User: What is the target?

Model: It is regulator of microtubule dynamics protein 1 from Strongyloidea, or possibly one domain of it. The binder is a 63-residue minibinder.

User: Here are the starting sequences.

Target: METTIKQFAVVEIGGGNDIGSSESISDPAILKRSPSPTERLGWLYRAALTCYNEGCSEDIESNRLHWLRKARDYALEAHELEPTDVEVLSLLCSSTGKLAEDSSSLDKVKYGFEFQKYLDRAIALRADSYEFLHMRGRFQYQVLFQSN

Binder: SEDEEEEFEEEVVQMLLSLLRTGVDNADDVREAFRAIFSRFPDPEVQEELEEVMEKFLAILAQ

This is the structural model for those sequences.
């Protein structure tokens, strides 16, 4: 799963920079053709989900935050491509919510405002979603109530 | 200077948490809240830093 995601990431980024081939000699990851918008959306979502899962299982705080920020960045790009995709918004909310829980100081409140914004969008699309209502309650308890 | 930076950062964090708790999500209310902090830290260098932080949060709301 991760290998496929890295291949798509290199193609979309122009190859050879971040996730692509471990070999930095040339730009070997450029595919023969540009991915369609649907293929790019799928890649971004899978990349975000992979990074989110890596972050959630990471015990070292700086590594955890690194993975979660990547998850948020990929999910945000996916959301910009398809603003009404609820699954993408769910992942964007999960990523920013976890970042708000785990970050400190200005970063915590920055991700808190992002989470609130993206959750409002998600609820506007699915007003009675148990998932999104639960996220709101968790955010209120874990970030707002537990922060001083 | 380090003490001053830490002090205004804590003020901004607590103010922004208060806005989050009350559901504030628009640029005008955030800007007004920052203005109250601006009046408490008259040092021009701190004012510049406060403005940079404010603009970052306003950008989040504008997206």
């Amino acid at each position: 799963m991760e290998t496929t995601i890295k291949q798509f990431a290199v193609v979309e980024i122009g190859g050879g920079n971040d996730i692509g081939s471990s070999e930095s000699i040339s730009d070997p990851a450029i595919l023969k053709r540009s991915p369609s918008p649907t293929e790019r959306l799928g890649w971004l979502y899978r990349a975000a989900l992979t990074c989110y899962n890596e972050g959630c299982s990471e015990d070292i705080e700086s590594n955890r935050l690194h993975w979660l920020r990547k998850a948020r960045d990929y999910a945000l790009e996916a959301h910009e491509l398809e603003p009404t995709d609820v699954e993408v918004l769910s992942l964007l909310c999960s990523s920013t919510g976890k970042l708000a829980e785990d970050s400190s100081s200005l970063d915590k409140v920055k991700y808190g405002f992002e989470f609130q914004k993206y959750l409002d969008r998600a609820i506007a699309l699915r007003a009675d979603s148990y998932e999104f209502l639960h996220m709101r309650g968790r955010f209120q308890y874990q970030v707002l109530f537990q922060s001083n | 200077s380090e003490d001053e930076e830490e002090e205004f950062e804590e003020e901004v964090v607590q103010m922004l948490l208060s806005l989050l708790r009350t559901g504030v999500d628009n640029a005008d209310d955030v800007r007004e809240a920052f203005r109250a902090i601006f009046s408490r830290f008259p040092d021009p260098e701190v004012q510049e830093e406060l403005e940079e932080v404010m603009e970052k949060f306003l950008a989040i709301l504008a997206q």

Where is the site?

Model: It is a mostly helical surface running from Ser105 to Arg121, with Phe139 to Asn148 alongside. The binder meets it with helices 1 and 3 and adjoining loops. Residues numbered up to 63 here are the binder's, and higher ones are the target's. Each design is built on and compared with the template, the best design so far. All structures and binding effects here come from prediction, not measurement.

User: What does Leu16→Trp do? In helix 1, Leu16 rests against the target's Val109 and Phe113.

Model: It is predicted to be strongly deleterious, and the binder has no reliable placement. The bulky indole probably cannot fit where leucine did.

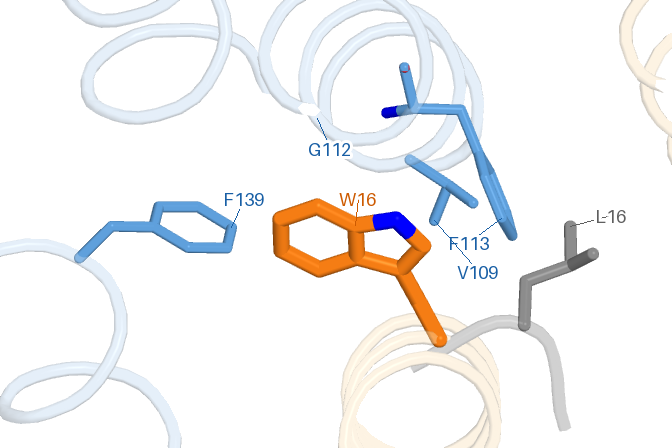
Leu16→Trp near Val109, Gly112, Phe113 and Phe139, with the old side chain gray, the new one orange and target residues blue. Dashes in these pictures mark polar contacts in a single prediction; the text goes by what most predictions agree on, which may be fewer bonds.

User: And Leu20→Val? One turn along, Leu20 touches Gly112, Phe113 and Leu144.

Model: Computed binding goes down sharply, with no dependable docking. Glycine has no side chain, so Gly112 may leave a hollow that leucine reaches and the shorter, β-branched valine cannot.

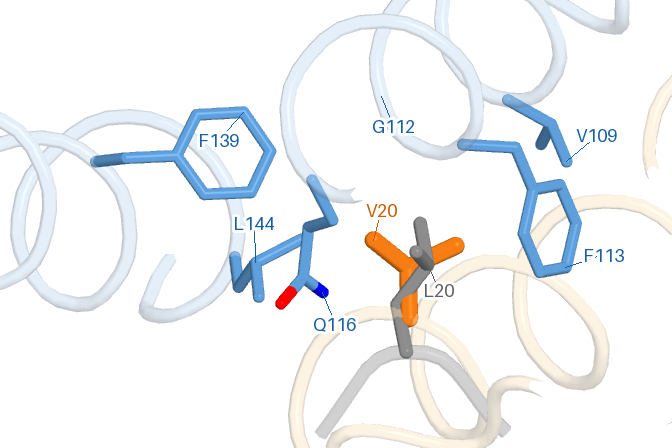
Leu20→Val with the target's Gly112, Phe113, Gln116 and Leu144.

User: What about Val24→Thr/Asp25→Glu/Phe57→Tyr? In the loop, Val24's backbone hydrogen-bonds to Gln116, and Asp25 lies near the like-charged Asp120. Phe57, in helix 3, contacts Val109, Lys110 and Phe113.

Model: The calculation strongly disfavors the set and finds no convincing pose. Burying tyrosine's hydroxyl could be costly, but no mutation can be singled out.

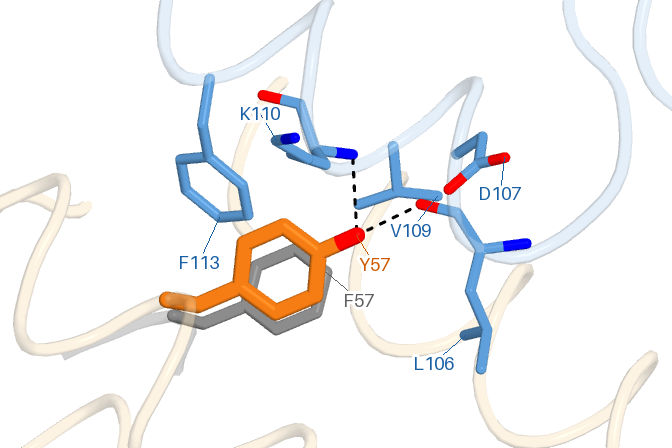
Phe57→Tyr beside the target's Leu106, Val109, Lys110 and Phe113.

User: How about Leu20→Phe, at the contact with Gly112, Phe113 and Leu144?

Model: It is predicted to destabilize the complex greatly, leaving the binding mode uncertain. Since valine also fares poorly, this spot seems to select for shape as well as hydrophobicity.

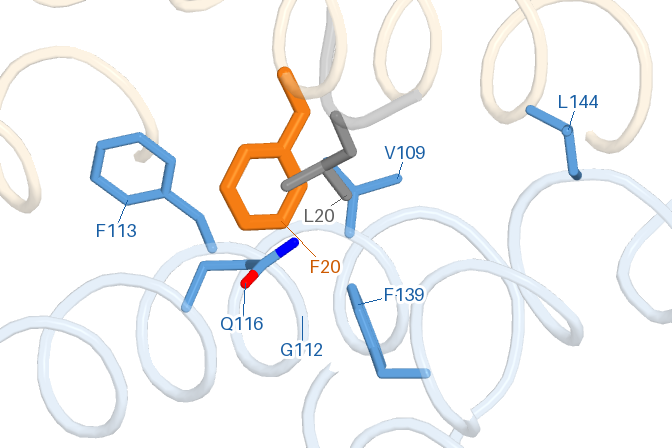
Leu20→Phe among the target's Val109, Gly112, Phe113 and Phe139.

User: What happens with Gln63→Ser? This C-terminal residue hydrogen-bonds to Lys117 and makes a backbone hydrogen bond to Arg121.

Model: Computed binding goes up, and the Ser63 design becomes the template. Serine keeps the same bonds, so the contacts don't explain the gain.

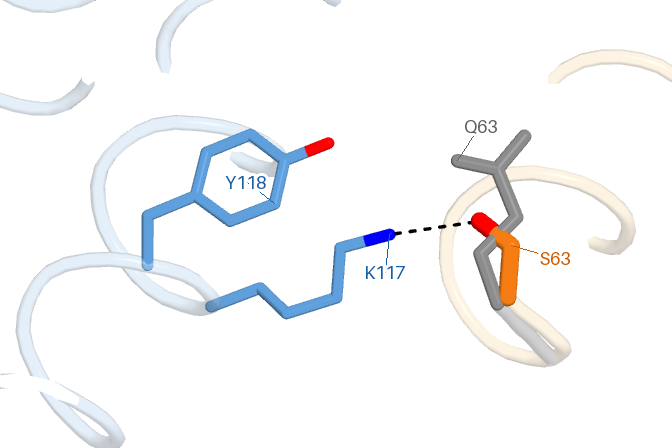
Gln63→Ser next to the target's Lys117 and Tyr118.

User: And Phe57→Leu, where the ring lies against Val109, Lys110 and Phe113?

Model: This design is inferior by the score. Leu57 keeps only Phe113, while Glu9 loses touch with Leu106 and Leu16 with Phe113. Leucine is probably too small to span the patch the ring covers.

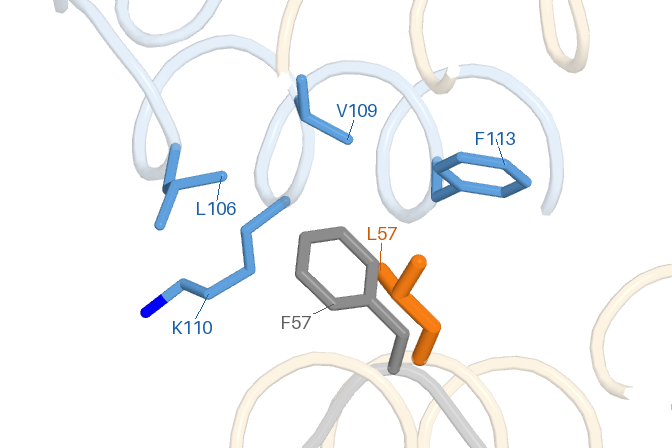
Phe57→Leu with the target's Leu106, Val109, Lys110 and Phe113.

User: What does Leu20→Asp do? In this template, Leu20 meets Gly112, Phe113, Gln116 and Leu144.

Model: The mutation is predicted to be highly deleterious, and no trustworthy complex emerges. A carboxylate would likely shed its water here without finding a compensating partner.

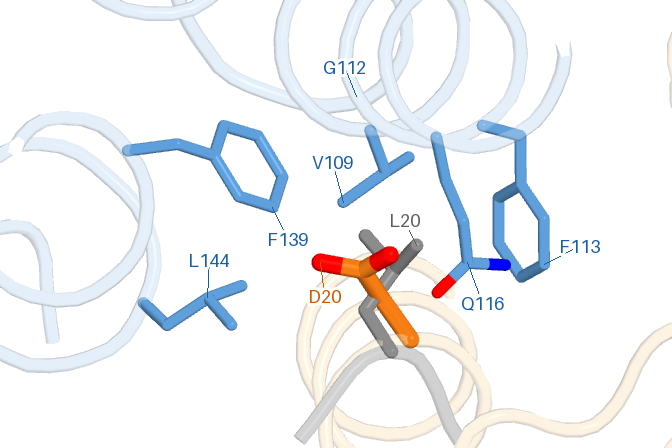
Leu20→Asp overlaid on the template's pose, near the target's Gly112, Phe113, Gln116 and Leu144.

User: What about Glu9→Trp? Early in helix 1, Glu9 hydrogen-bonds to Ser105 and touches Leu106.

Model: The calculation disfavors it. Trp9 still contacts Leu106, but the bond to Ser105 is gone. At this edge of the site, extra hydrophobic bulk apparently does not repay the lost polar interaction.

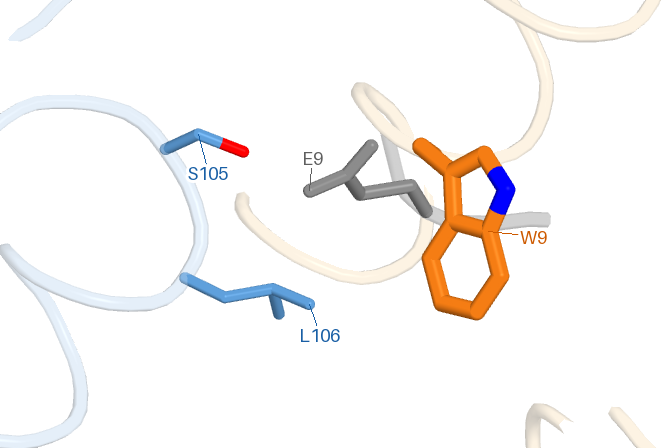
Glu9→Trp facing the target's Ser105 and Leu106.

User: How does Arg21→Val/Lys56→His/Ile60→Val fare? Arg21, in helix 1, touches Leu144 and hydrogen-bonds to its backbone and to Asn148. In helix 3, Lys56 has no lasting target contact, while Ile60 meets Lys110, Phe113 and Glu114 and makes a backbone hydrogen bond to Lys117.

Model: The combination is predicted to stabilize the complex, and it becomes the template, with Ser63 retained. Val21 keeps only the nonpolar contact with Leu144. His56 lies against Lys110 and Glu114, hydrogen-bonding to the latter. Val60 touches Phe113, Glu114 and Lys117, with a backbone bond to Arg121.

Elsewhere, Leu20 and Val24 gain backbone bonds to Gln116 and Lys117 respectively, and Val24 reaches Phe113. Glu9 and Val13 lose Leu106, and Leu16 loses Phe113. The binder seems to settle toward the Lys117 end of the site, though no single mutation can be credited.

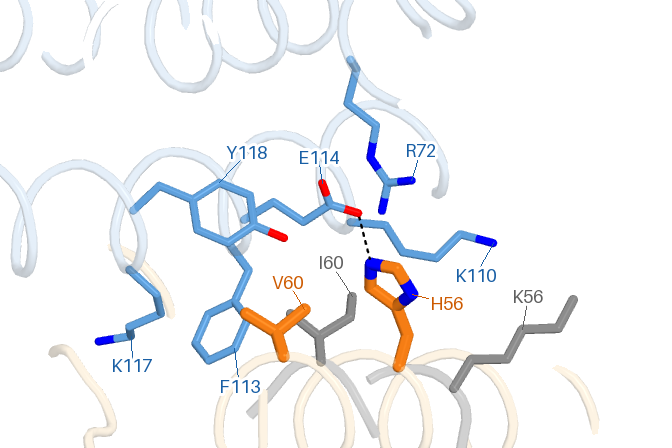
Ile60→Val and Lys56→His along the target's Lys110, Phe113, Glu114 and Lys117.

User: And Val13→Ser/Phe57→Met/Leu61→Ala? Val13 in helix 1 touches Ser105, Phe57 now covers Val109 and Phe113, and Leu61 in helix 3 meets Phe113 and Lys117.

Model: Computed binding goes down steeply. Ser13 hydrogen-bonds to Ser105, but Met57 keeps only Phe113. Ala61 touches Phe113 and holds Lys117 only by a backbone bond. Leu17 loses Ser147, Leu20 its packing with Gln116, and Val24 loses Phe113. New polar bonds apparently cannot offset the thinner hydrophobic packing.

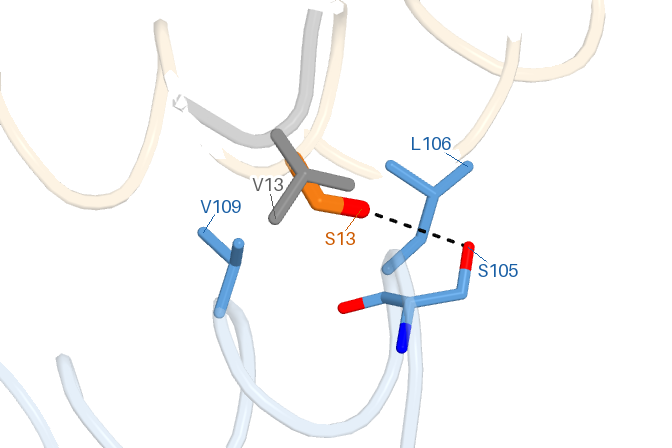
Val13→Ser near the target's Ser105, Leu106 and Val109.

User: What about Asp25→Arg? Asp25 now forms a salt bridge with Lys117, while still lying near Asp120.

Model: By the score, it is far inferior. Arg25 finds no stable partner, not even Asp120. Helix 1 gains contacts with Phe139, Val143 and Ser147, but Leu17, Leu20 and Val24 lose the same packing as in the previous design. The attraction to Lys117 probably matters more than the repulsion from Asp120.

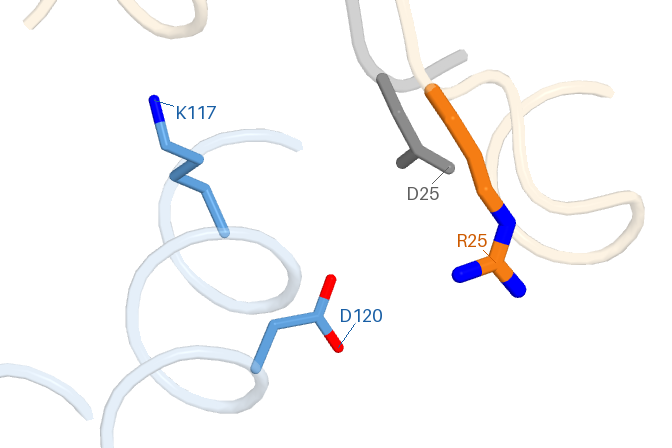
Asp25→Arg with the target's Lys117 and Asp120.

User: What does Glu9→Lys/Asp25→Arg/Phe57→Met do? The original residues bond to Ser105, pair with Lys117, and cover Val109 and Phe113, respectively.

Model: The set is predicted to be strongly deleterious. Lys9 only grazes Ser105, Arg25 has no partner, and Met57 loses Val109, although Val13 and Leu17 gain nonpolar contacts. Arg25 alone gives a large predicted loss, so the other mutations' shares are unclear.

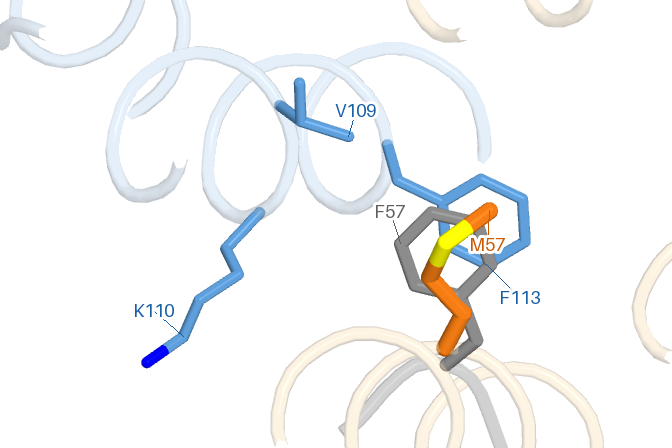
Phe57→Met against the target's Val109, Lys110 and Phe113.

User: And Leu20→Phe/Asp25→Glu/Leu61→Phe? Leu20 contacts Gly112, Phe113 and Gln116, Asp25 pairs with Lys117, and Leu61 touches Phe113 and Lys117.

Model: This is heavily disfavored by the calculation. Phe20 keeps only Phe113, and Glu25 makes no lasting contact despite retaining the charge. Phe61 preserves leucine's partners. Also lost are Val21's contact with Leu144, Glu52's salt bridge with Lys110 and Ser63's bond to Arg121. Phe20 is a likely contributor, given its earlier result alone.

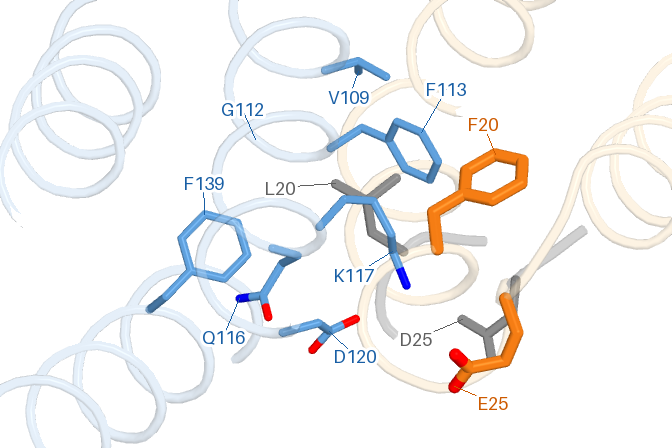
Leu20→Phe and Asp25→Glu near the target's Gly112, Phe113, Gln116, Lys117 and Asp120.

User: How about Glu9→Arg/Leu17→Phe/Val53→Leu? Glu9 bonds to Ser105, Leu17 in helix 1 touches Val109 and Ser147, and Val53 in helix 3 meets Leu106 and Lys110.

Model: A large destabilization of the complex is predicted. Arg9 loses the bond and merely brushes Leu106. Phe17 trades Ser147 for Lys108, and Leu53 trades Leu106 for Val109. The larger side chains may shift the binder, since the distant salt bridge from Asp25 to Lys117 also disappears.

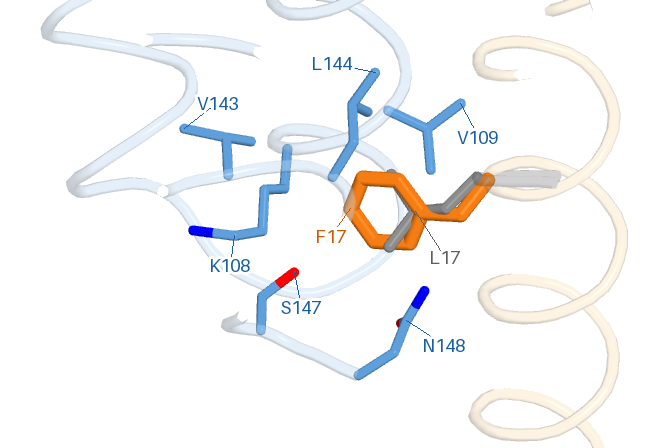
Leu17→Phe among the target's Lys108, Val109, Val143 and Ser147.

User: What happens with Val12→Gln/Leu17→Glu/Asp25→Ser? Val12 in helix 1 has only a faint contact with Leu106, Leu17 meets Val109 and Ser147, and Asp25 pairs with Lys117.

Model: Computed binding goes down by a wide margin. Gln12 has no persistent contact, Glu17 only skims Lys108, Val109 and Val143, and Ser25 hardly reaches Lys117. Glu49 also loses Leu106. Giving up hydrophobic packing and a salt bridge together is a plausible cause.

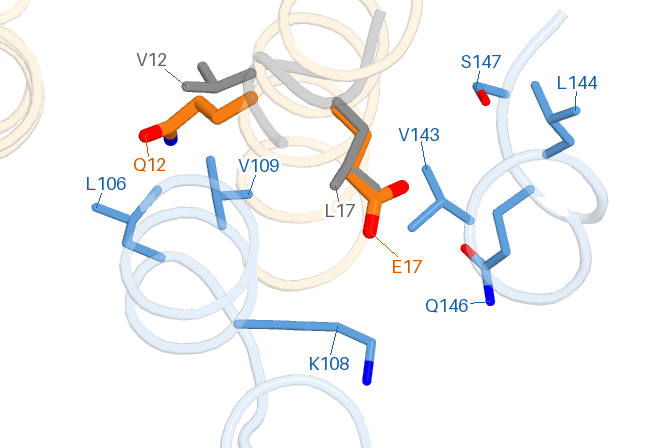
Leu17→Glu and Val12→Gln near the target's Leu106, Lys108, Val109 and Val143.

User: And Glu10→Arg/Glu52→Lys/Val60→Glu? Glu10 in helix 1 has no regular partner, Glu52 in helix 3 pairs with Lys110, and Val60 lies against Phe113, Glu114 and Lys117, with a backbone bond to Arg121.

Model: The design is much inferior by the score, and its placement is unresolved. Lys52 would face Lys110, and Glu60 would sit by Phe113 and the like-charged Glu114. Either could be responsible.

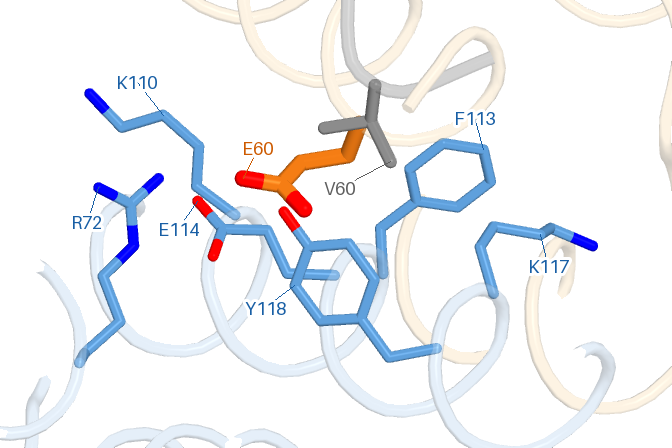
Val60→Glu overlaid on the template's pose, beside the target's Phe113, Glu114 and Lys117.

User: What about Leu61→Ala by itself, at the contact with Phe113 and Lys117?

Model: It is predicted to be strongly deleterious. Ala61 has only a backbone bond to Lys117. Leu20 and Val21 gain Phe139 and Val143 respectively, but Leu17 loses Ser147, Leu20 its packing with Gln116, and Val24 loses Phe113. Leucine's bulk probably helps seat both helices around Phe113.

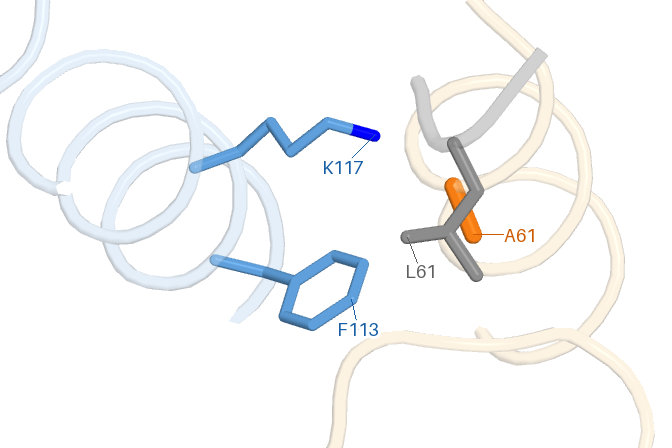
Leu61→Ala next to the target's Phe113 and Lys117.

User: Which design is best overall?

Model: The one carrying Arg21→Val/Lys56→His/Ile60→Val/Gln63→Ser. Its computed binding is far better than the starting design's, and its interface is predicted with confidence.

Final binder: SEDEEEEFEEEVVQMLLSLLVTGVDNADDVREAFRAIFSRFPDPEVQEELEEVMEHFLAVLAS

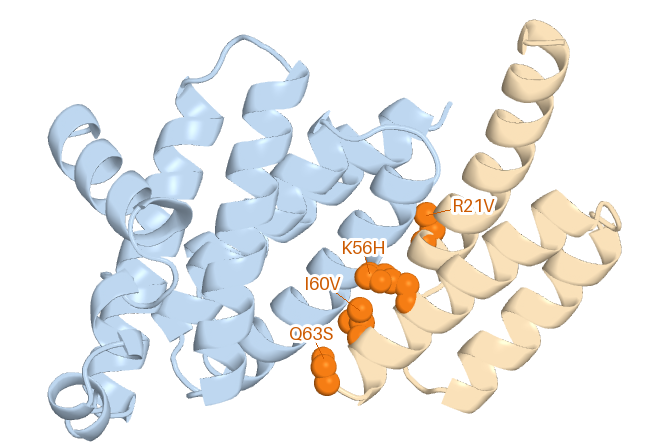
The whole final complex, with the target pale blue, the binder pale orange and side chains that differ from the start as orange spheres.

User: So what does this target want from a binder?

Model: The predictions favor closely fitted hydrophobic side chains around the target's Val109, Gly112 and Phe113. Single mutations support leucine at binder positions 16, 20 and 61, and phenylalanine at 57. Leu17, Val21, Val24, Val53 and Val60 extend that surface, though the evidence for them comes only from combinations.

Around the rim, the predictions favor matched polar groups: Glu9 for Ser105, Asp25 for Lys117, and a small serine at 63, which ends up bonded to Arg121. Glu52 opposite Lys110 and His56 opposite Glu114 fit the pattern, without being tested alone.

The calculations argue against tryptophan at 9 or 16, a smaller, larger or charged residue at 20, and trimming 57 or 61. They also disfavor a positive charge at 25 and, less certainly, acids at 17 or 60 and lysine at 52.